User: The target is an ABM domain-containing protein from Ignavibacteria, possibly just one domain of it.

Target sequence: MKYFITIWQYKINPERKDEFENLYGQSGEWITLFKKYKGYLKTELLKDLNNENTFLTLDYWDSKESFKYFKKNSVKEYSGIDKKGEDLTLSEKHIGEFTIKK

Starting nanobody: QVQLQESGGGLVQAGGSLRLSCAASGSLSSNTDMGWYRQAPGKQRELVAAIDSAGEVIYANSVKGRFTISRDNAANTVYLQMNSLKPEDTAVYYCNVIEYDDNDDDTEYWGQGTQVTVSS

Predicted structure:
Amino acid sequence: MKYFITIWQYKINPERKDEFENLYGQSGEWITLFKKYKGYLKTELLKDLNNENTFLTLDYWDSKESFKYFKKNSVKEYSGIDKKGEDLTLSEKHIGEFTIKK
Amino acid sequence: QVQLQESGGGLVQAGGSLRLSCAASGSLSSNTDMGWYRQAPGKQRELVAAIDSAGEVIYANSVKGRFTISRDNAANTVYLQMNSLKPEDTAVYYCNVIEYDDNDDDTEYWGQGTQVTVSS
């Protein structure tokens, strides 16, 4: 399927791992925010098996246009959640924007 | 040339059910995505459900647990079973097929749309 996928990498503070997993998990505030917007499909939280305390998020949208609408209209709430996460991570890196190759 | 023929739309009371069908005429490769989009007046078109040739499915969050997508690969037909319908499901529903090409020359097909109206 042709999704619009954003990928972020996080190196987490090991002492705050449970808090990170709660914030970014399926019942966490990020996914709760995303679900308010049409076109959001799902998020996968991947644990790097070779690098302790490294995670990826894969956020799936039905289109780039849906993602752009979300970004434009969620600035205040997005920034609030982003601030809650600042002390949970040591680094955050935008990997890029992707779609499925058959 | 492939053409999509939709059927099964109509008027239904809230809580009711409808089944949409979309048959592709012509020859399709086995590497296809089939799906349903909907558009209400003044709203953006949104994905409702999609299914790939291996049977993997995805649903919009607003329809999970109420709608079921399925396909018959031999008939090149995709179905949408819509249960527990709500007035907010009222829209034109469009069949969509993406035929993937090894050289990234994918072809996208759209149906003409079928109206679904859910009365309160």

Where is the site?

Advisor: It spans the target's two ends, M1 to Y3 and I100 to K102, and a patch including L41, K42 and D62. Numbering is sequential along each chain, with no antibody scheme. All structures and binding effects here are computed, not measured.

User: How do the binder substitutions V57T in CDR2 and E99D in CDR3 alter recognition?

Advisor: Predicted recognition improves, and both carry forward. Neither position holds a steady contact with the target before or after, so contacts don't explain the gain.

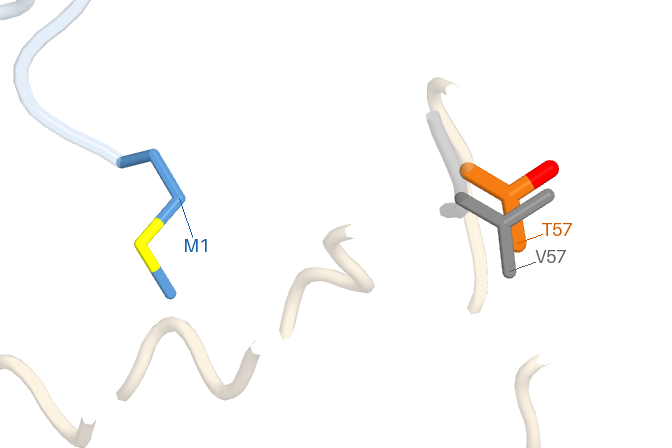
V57T near target M1, with the old side chain gray, the new orange and target residues blue. Only one of the repeated predictions is pictured each time, with dashes for its possible hydrogen bonds; the text goes by what most predictions agree on, which may be fewer bonds.

User: Do A50L in CDR2 and Y100S in CDR3 give the target a stronger partner than the running best?

Advisor: No, a far weaker one is predicted, with no reliable docking. Binder A50 sits against target M1, and Y100 against target K102. Leucine may crowd the first spot, while serine gives up the ring's broad surface.

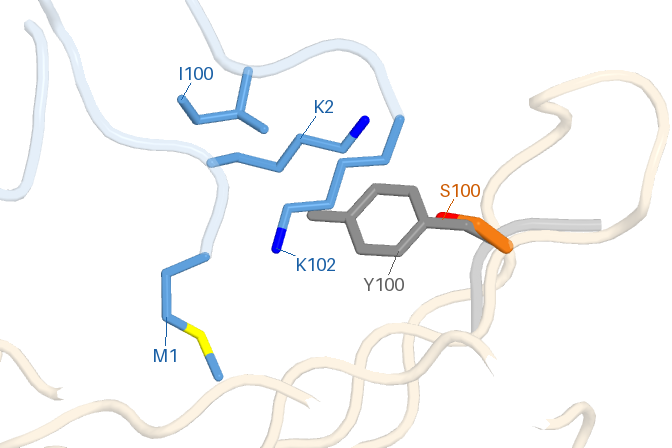
Y100S overlaid on the earlier pose, with target M1, K2, I100 and K102.

User: Do N31E and D33W in CDR1, plus I58V in CDR2, weaken or strengthen association?

Advisor: They greatly weaken the modelled association, leaving the pose uncertain. Binder D33 hydrogen-bonds to the backbone of target M1 and forms a salt bridge with K102, a charge pairing tryptophan cannot make. Binder I58 rests on target Y3, L41 and K42, while N31 only grazes K102. Any of the three could contribute.

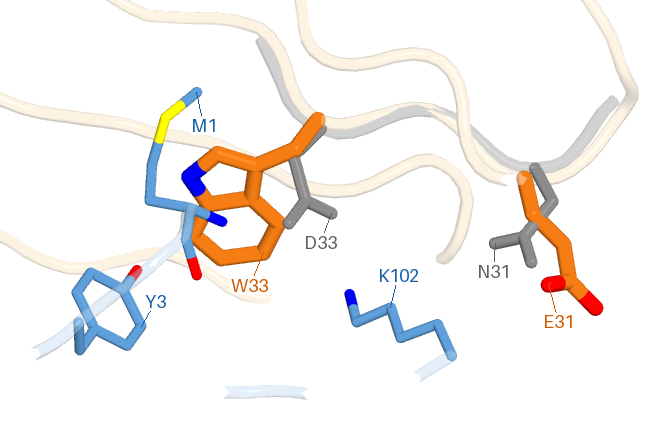
D33W and N31E overlaid on the earlier pose, with target M1, Y3 and K102.

User: How do D52A in CDR2, with Y100L and D106E in CDR3, affect the favourability of binding?

Advisor: It drops sharply in the prediction, and no dependable pose emerges. Alanine removes the charge that pairs D52 with target K102, and leucine replaces the ring lying on that same lysine. Glutamate keeps D106's charge, but its extra length may suit target K2 poorly.

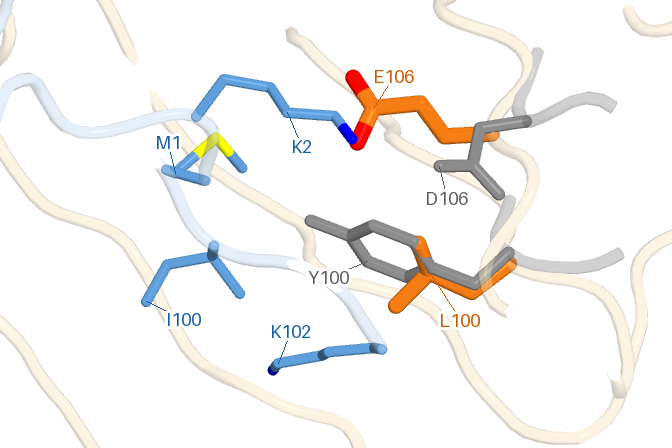
Y100L and D106E overlaid on the earlier pose, with target M1, K2, I100 and K102.

User: Does D33Y with CDR2's Y59F retain less affinity than the running best?

Advisor: Yes, far less predicted affinity, with no settled pose. Binder Y59 only brushes target L41, so losing D33's acidic group beside M1 and K102 seems the likelier cause.

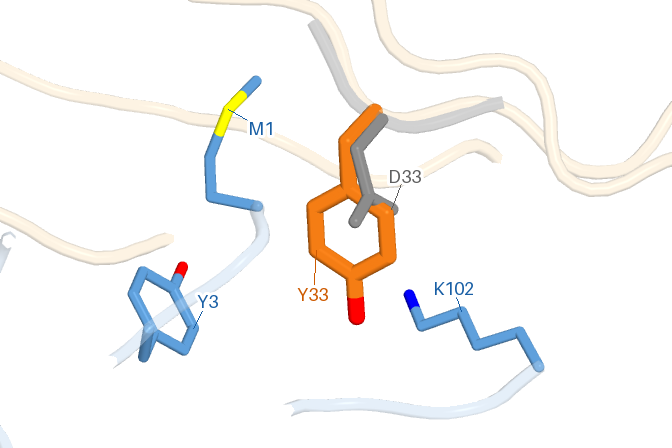
D33Y overlaid on the earlier pose, with target M1, Y3 and K102.

User: Does A54T in CDR2 with I98V in CDR3 outperform the running best?

Advisor: It does in the prediction, and both are kept. Position 54 makes no lasting contact either way, and the smaller V98 eases off target M1 and K2. Binder Y100 gains a hydrogen bond to M1's backbone and packing against target I100, while the salt bridge to K101 passes from binder D104 to D106. The loop may be settling better.

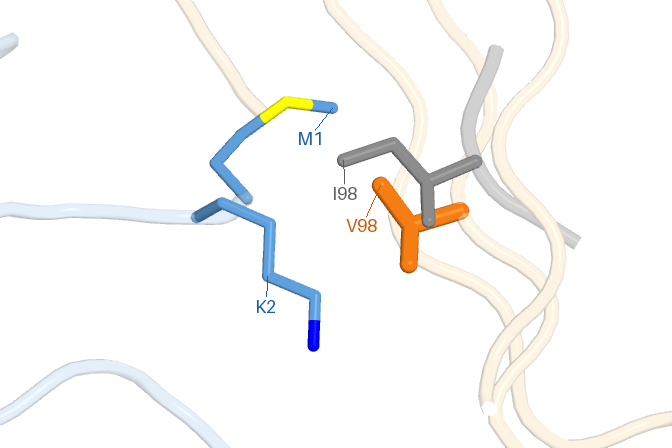
I98V beside target M1 and K2.

User: How do E56Q and Y59W in CDR2, with Y100R, alter recognition?

Advisor: Predicted recognition worsens greatly, and the binder's placement becomes unclear. E56 and Y59 have little or no contact to lose. Arginine replaces the ring lying on target I100 and K102 and brings positive charge among lysines, which plausibly repel it.

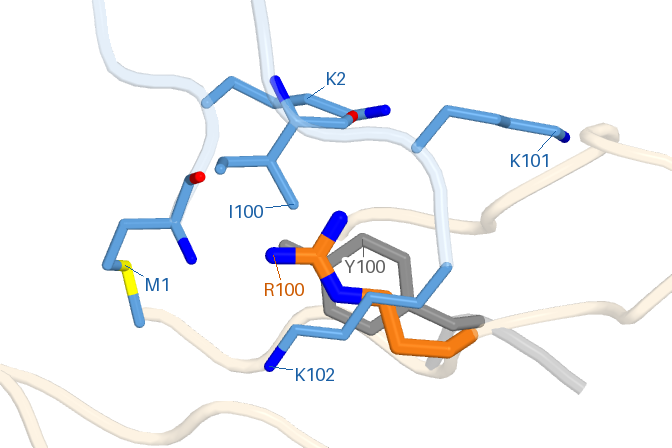
Y100R overlaid on the earlier pose, with target M1, K2 and I100 to K102.

User: Do D33T and D106N make a stronger partner?

Advisor: No, a much weaker one is expected, without a trustworthy pose. Both new residues are polar but neutral, so they cannot keep D33's salt bridge to target K102 or D106's to K2 and K101. Polarity alone seems insufficient at one or both positions.

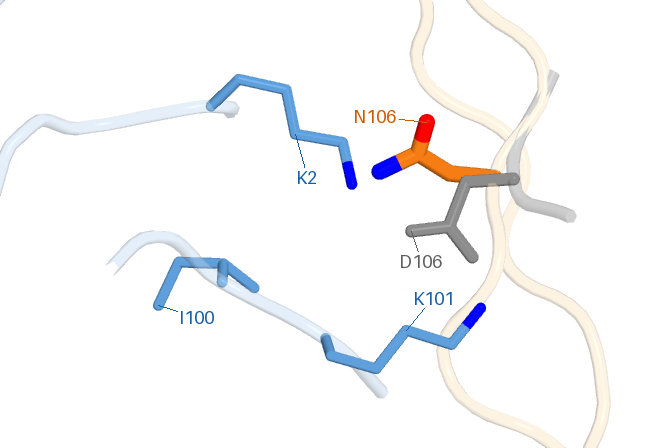
D106N overlaid on the earlier pose, with target K2, I100 and K101.

User: Do M34Q in CDR1, Y59G and Y100W weaken or strengthen association?

Advisor: They strengthen the computed association and join the running best. Binder positions 34 and 59 still just skim target M1 and L41, respectively. W100 loses tyrosine's hydrogen bond but lies against target K2 as well as I100 and K102. Its larger ring may suit the lysines' long hydrocarbon stems, though its share of the gain isn't isolated.

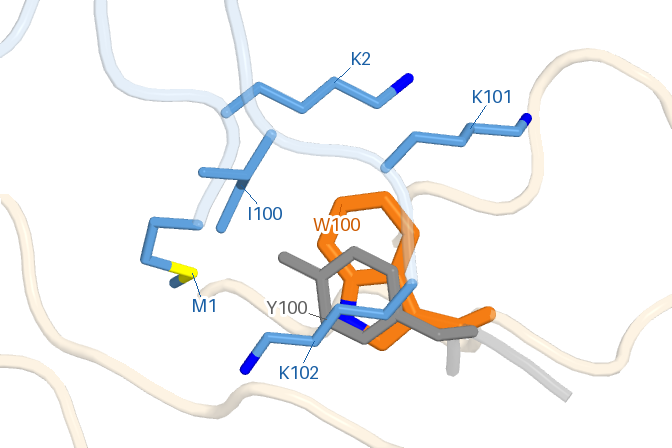
Y100W beside target M1, K2 and I100 to K102.

User: How do N31D and D33Y affect the favourability of binding?

Advisor: Predicted favourability falls steeply, with no convincing pose. Tyrosine again displaces the aspartate that holds target M1 and K102, and a new acid at position 31, on the fringe of K102, apparently cannot compensate.

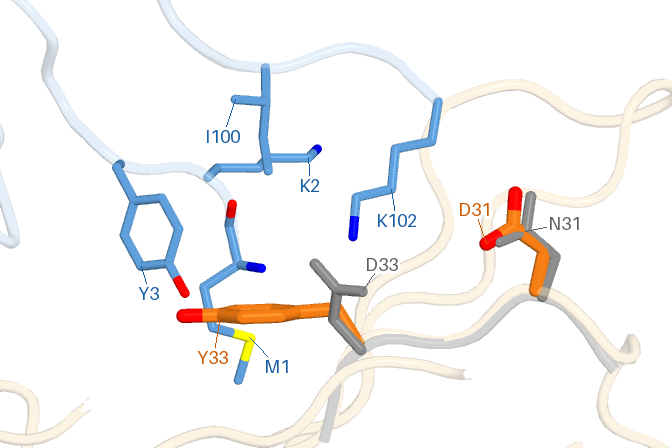
D33Y and N31D overlaid on the earlier pose, with target M1 to Y3, I100 and K102.

User: Does the variant with N31I, D52I and D106E retain less affinity?

Advisor: Yes, much less is predicted, and docking is unreliable. Isoleucine erases D52's salt bridge to target K102 and makes nearby position 31 hydrophobic, while glutamate lengthens the acid paired with K2. As in the earlier step, positions 52 and 106 change together, so their effects stay entangled.

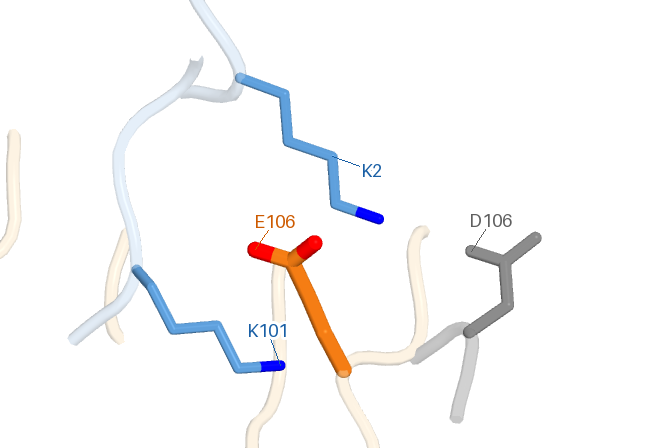
D106E overlaid on the earlier pose, with target K2 and K101.

User: Does N96S with E108D, both in CDR3, outperform the running best?

Advisor: It does, as modelled, and both carry forward. Where E108 hardly reaches target K2, D108 nestles against it and forms a salt bridge, suggesting the shorter acid places its charge better. S96 draws back from target M1, and binder framework residue Y37 now meets that methionine.

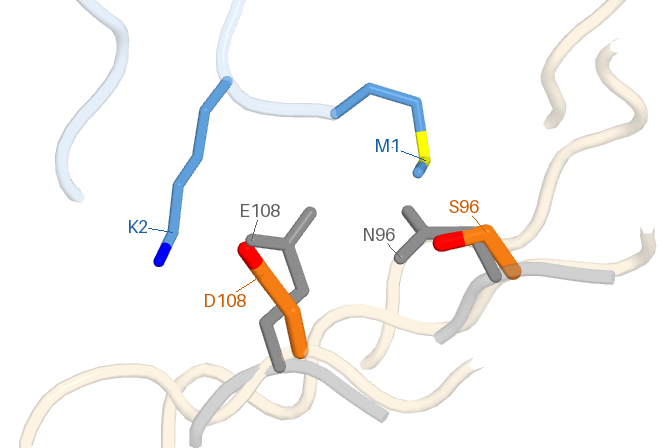
E108D and N96S beside target M1 and K2.

User: How do I58R and D106F alter recognition?

Advisor: Modelled recognition becomes far worse, with no clear pose. Arginine puts a positive charge where isoleucine fits against target Y3, L41 and K42. Phenylalanine cannot keep the salt bridge that D106 now makes with target K101. Either mismatch could be responsible.

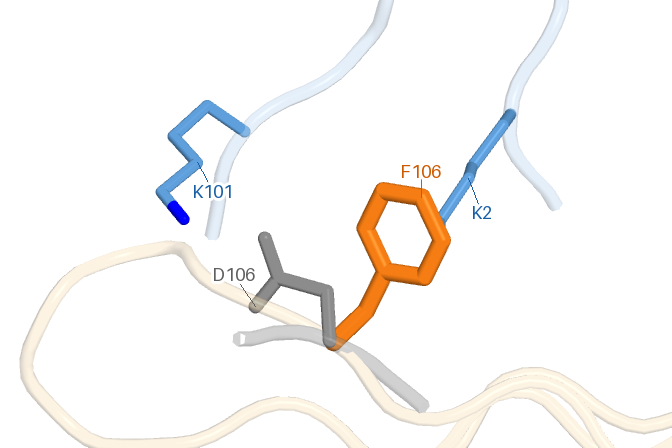
D106F overlaid on the earlier pose, with target K2 and K101.

User: Do N31S and I58V make a stronger partner?

Advisor: No, the predicted partner is far weaker, its pose doubtful. Binder N31 scarcely meets target K102, and valine trims just one carbon from the contact with Y3, L41 and K42. That patch may need isoleucine's full reach, but N31S could also matter.

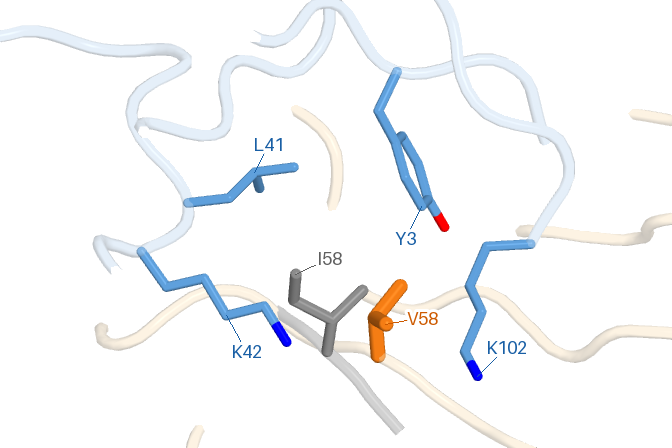
I58V beside target Y3, L41, K42 and K102.

User: Do D105E and D106Q, in CDR3, weaken or strengthen association?

Advisor: They weaken it greatly in the prediction, and no pose is convincing. Binder D105 only grazes target K2, whereas D106 bonds to K2 through its backbone and pairs with K101. Losing that charge is a plausible cause, although the charged D106E also appears only in poorer variants.

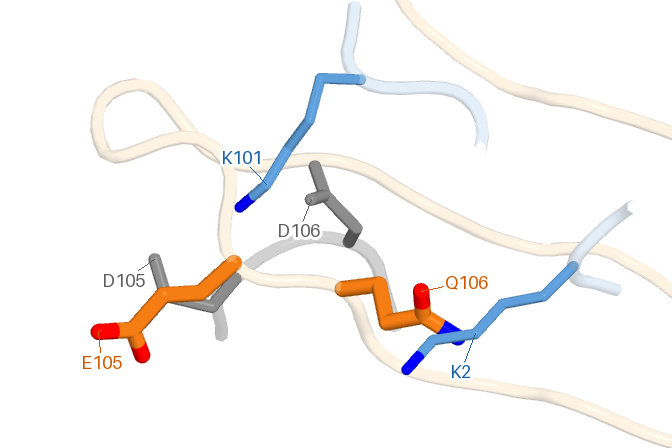
D106Q and D105E beside target K2 and K101.

User: How do G59R and D108L affect the favourability of binding?

Advisor: Computed favourability goes far down, leaving the pose unresolved. Leucine cannot form D108's salt bridge with target K2, and arginine adds bulk and positive charge where glycine lightly meets L41. Both could hurt.

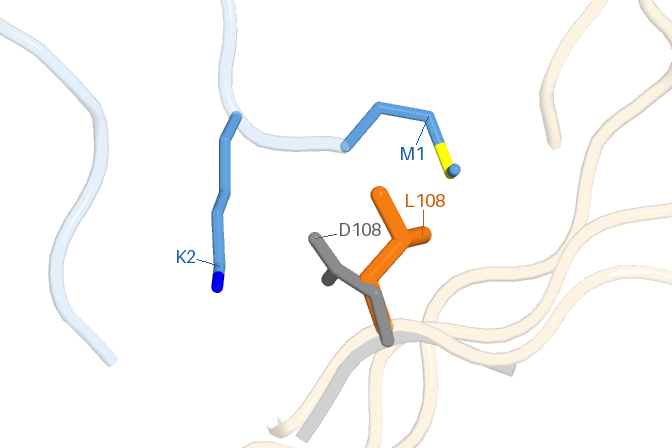
D108L overlaid on the earlier pose, with target M1 and K2.

User: Which design is best overall?

Advisor: The running best after N96S and E108D, which also carries M34Q, A54T, V57T, Y59G, I98V, E99D and Y100W. It is predicted to bind far better than the start, with a confidently modelled interface.

Final sequence: QVQLQESGGGLVQAGGSLRLSCAASGSLSSNTDQGWYRQAPGKQRELVAAIDSTGETIGANSVKGRFTISRDNAANTVYLQMNSLKPEDTAVYYCSVVDWDDNDDDTDYWGQGTQVTVSS

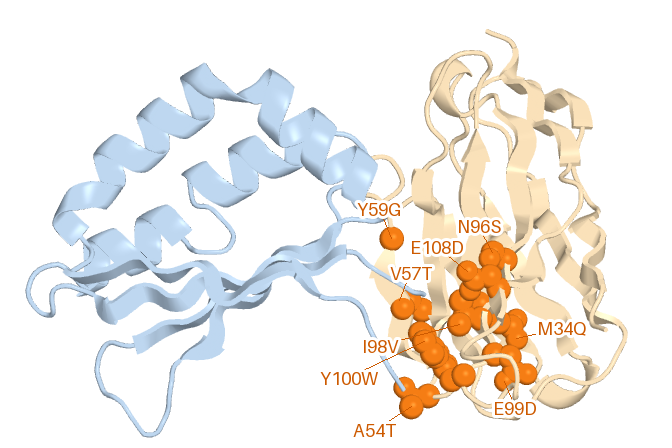
The final complex, with the target pale blue, the binder pale orange and side chains differing from the start as orange spheres.

User: What does this target want from a binder?

Advisor: The predictions favour short acids facing its lysines: binder D33 and D52 for K102, D106 for K101, and D108 for K2. They favour a large aromatic at binder position 100, against target K2, I100 and K102, and isoleucine at 58, against Y3, L41 and K42.

Binder D33, Y37, A50 and V98 surround target M1. The framework adds support, with L47 on target Y3, L41 and D62, N61 bonding to Y40's backbone, and Q44 to S63 and S66.

The predictions argue against neutralising or lengthening those aspartates, adding arginine at the interface, losing the ring at 100 or shortening I58. Since substitutions always come in groups, each single-position preference remains an inference.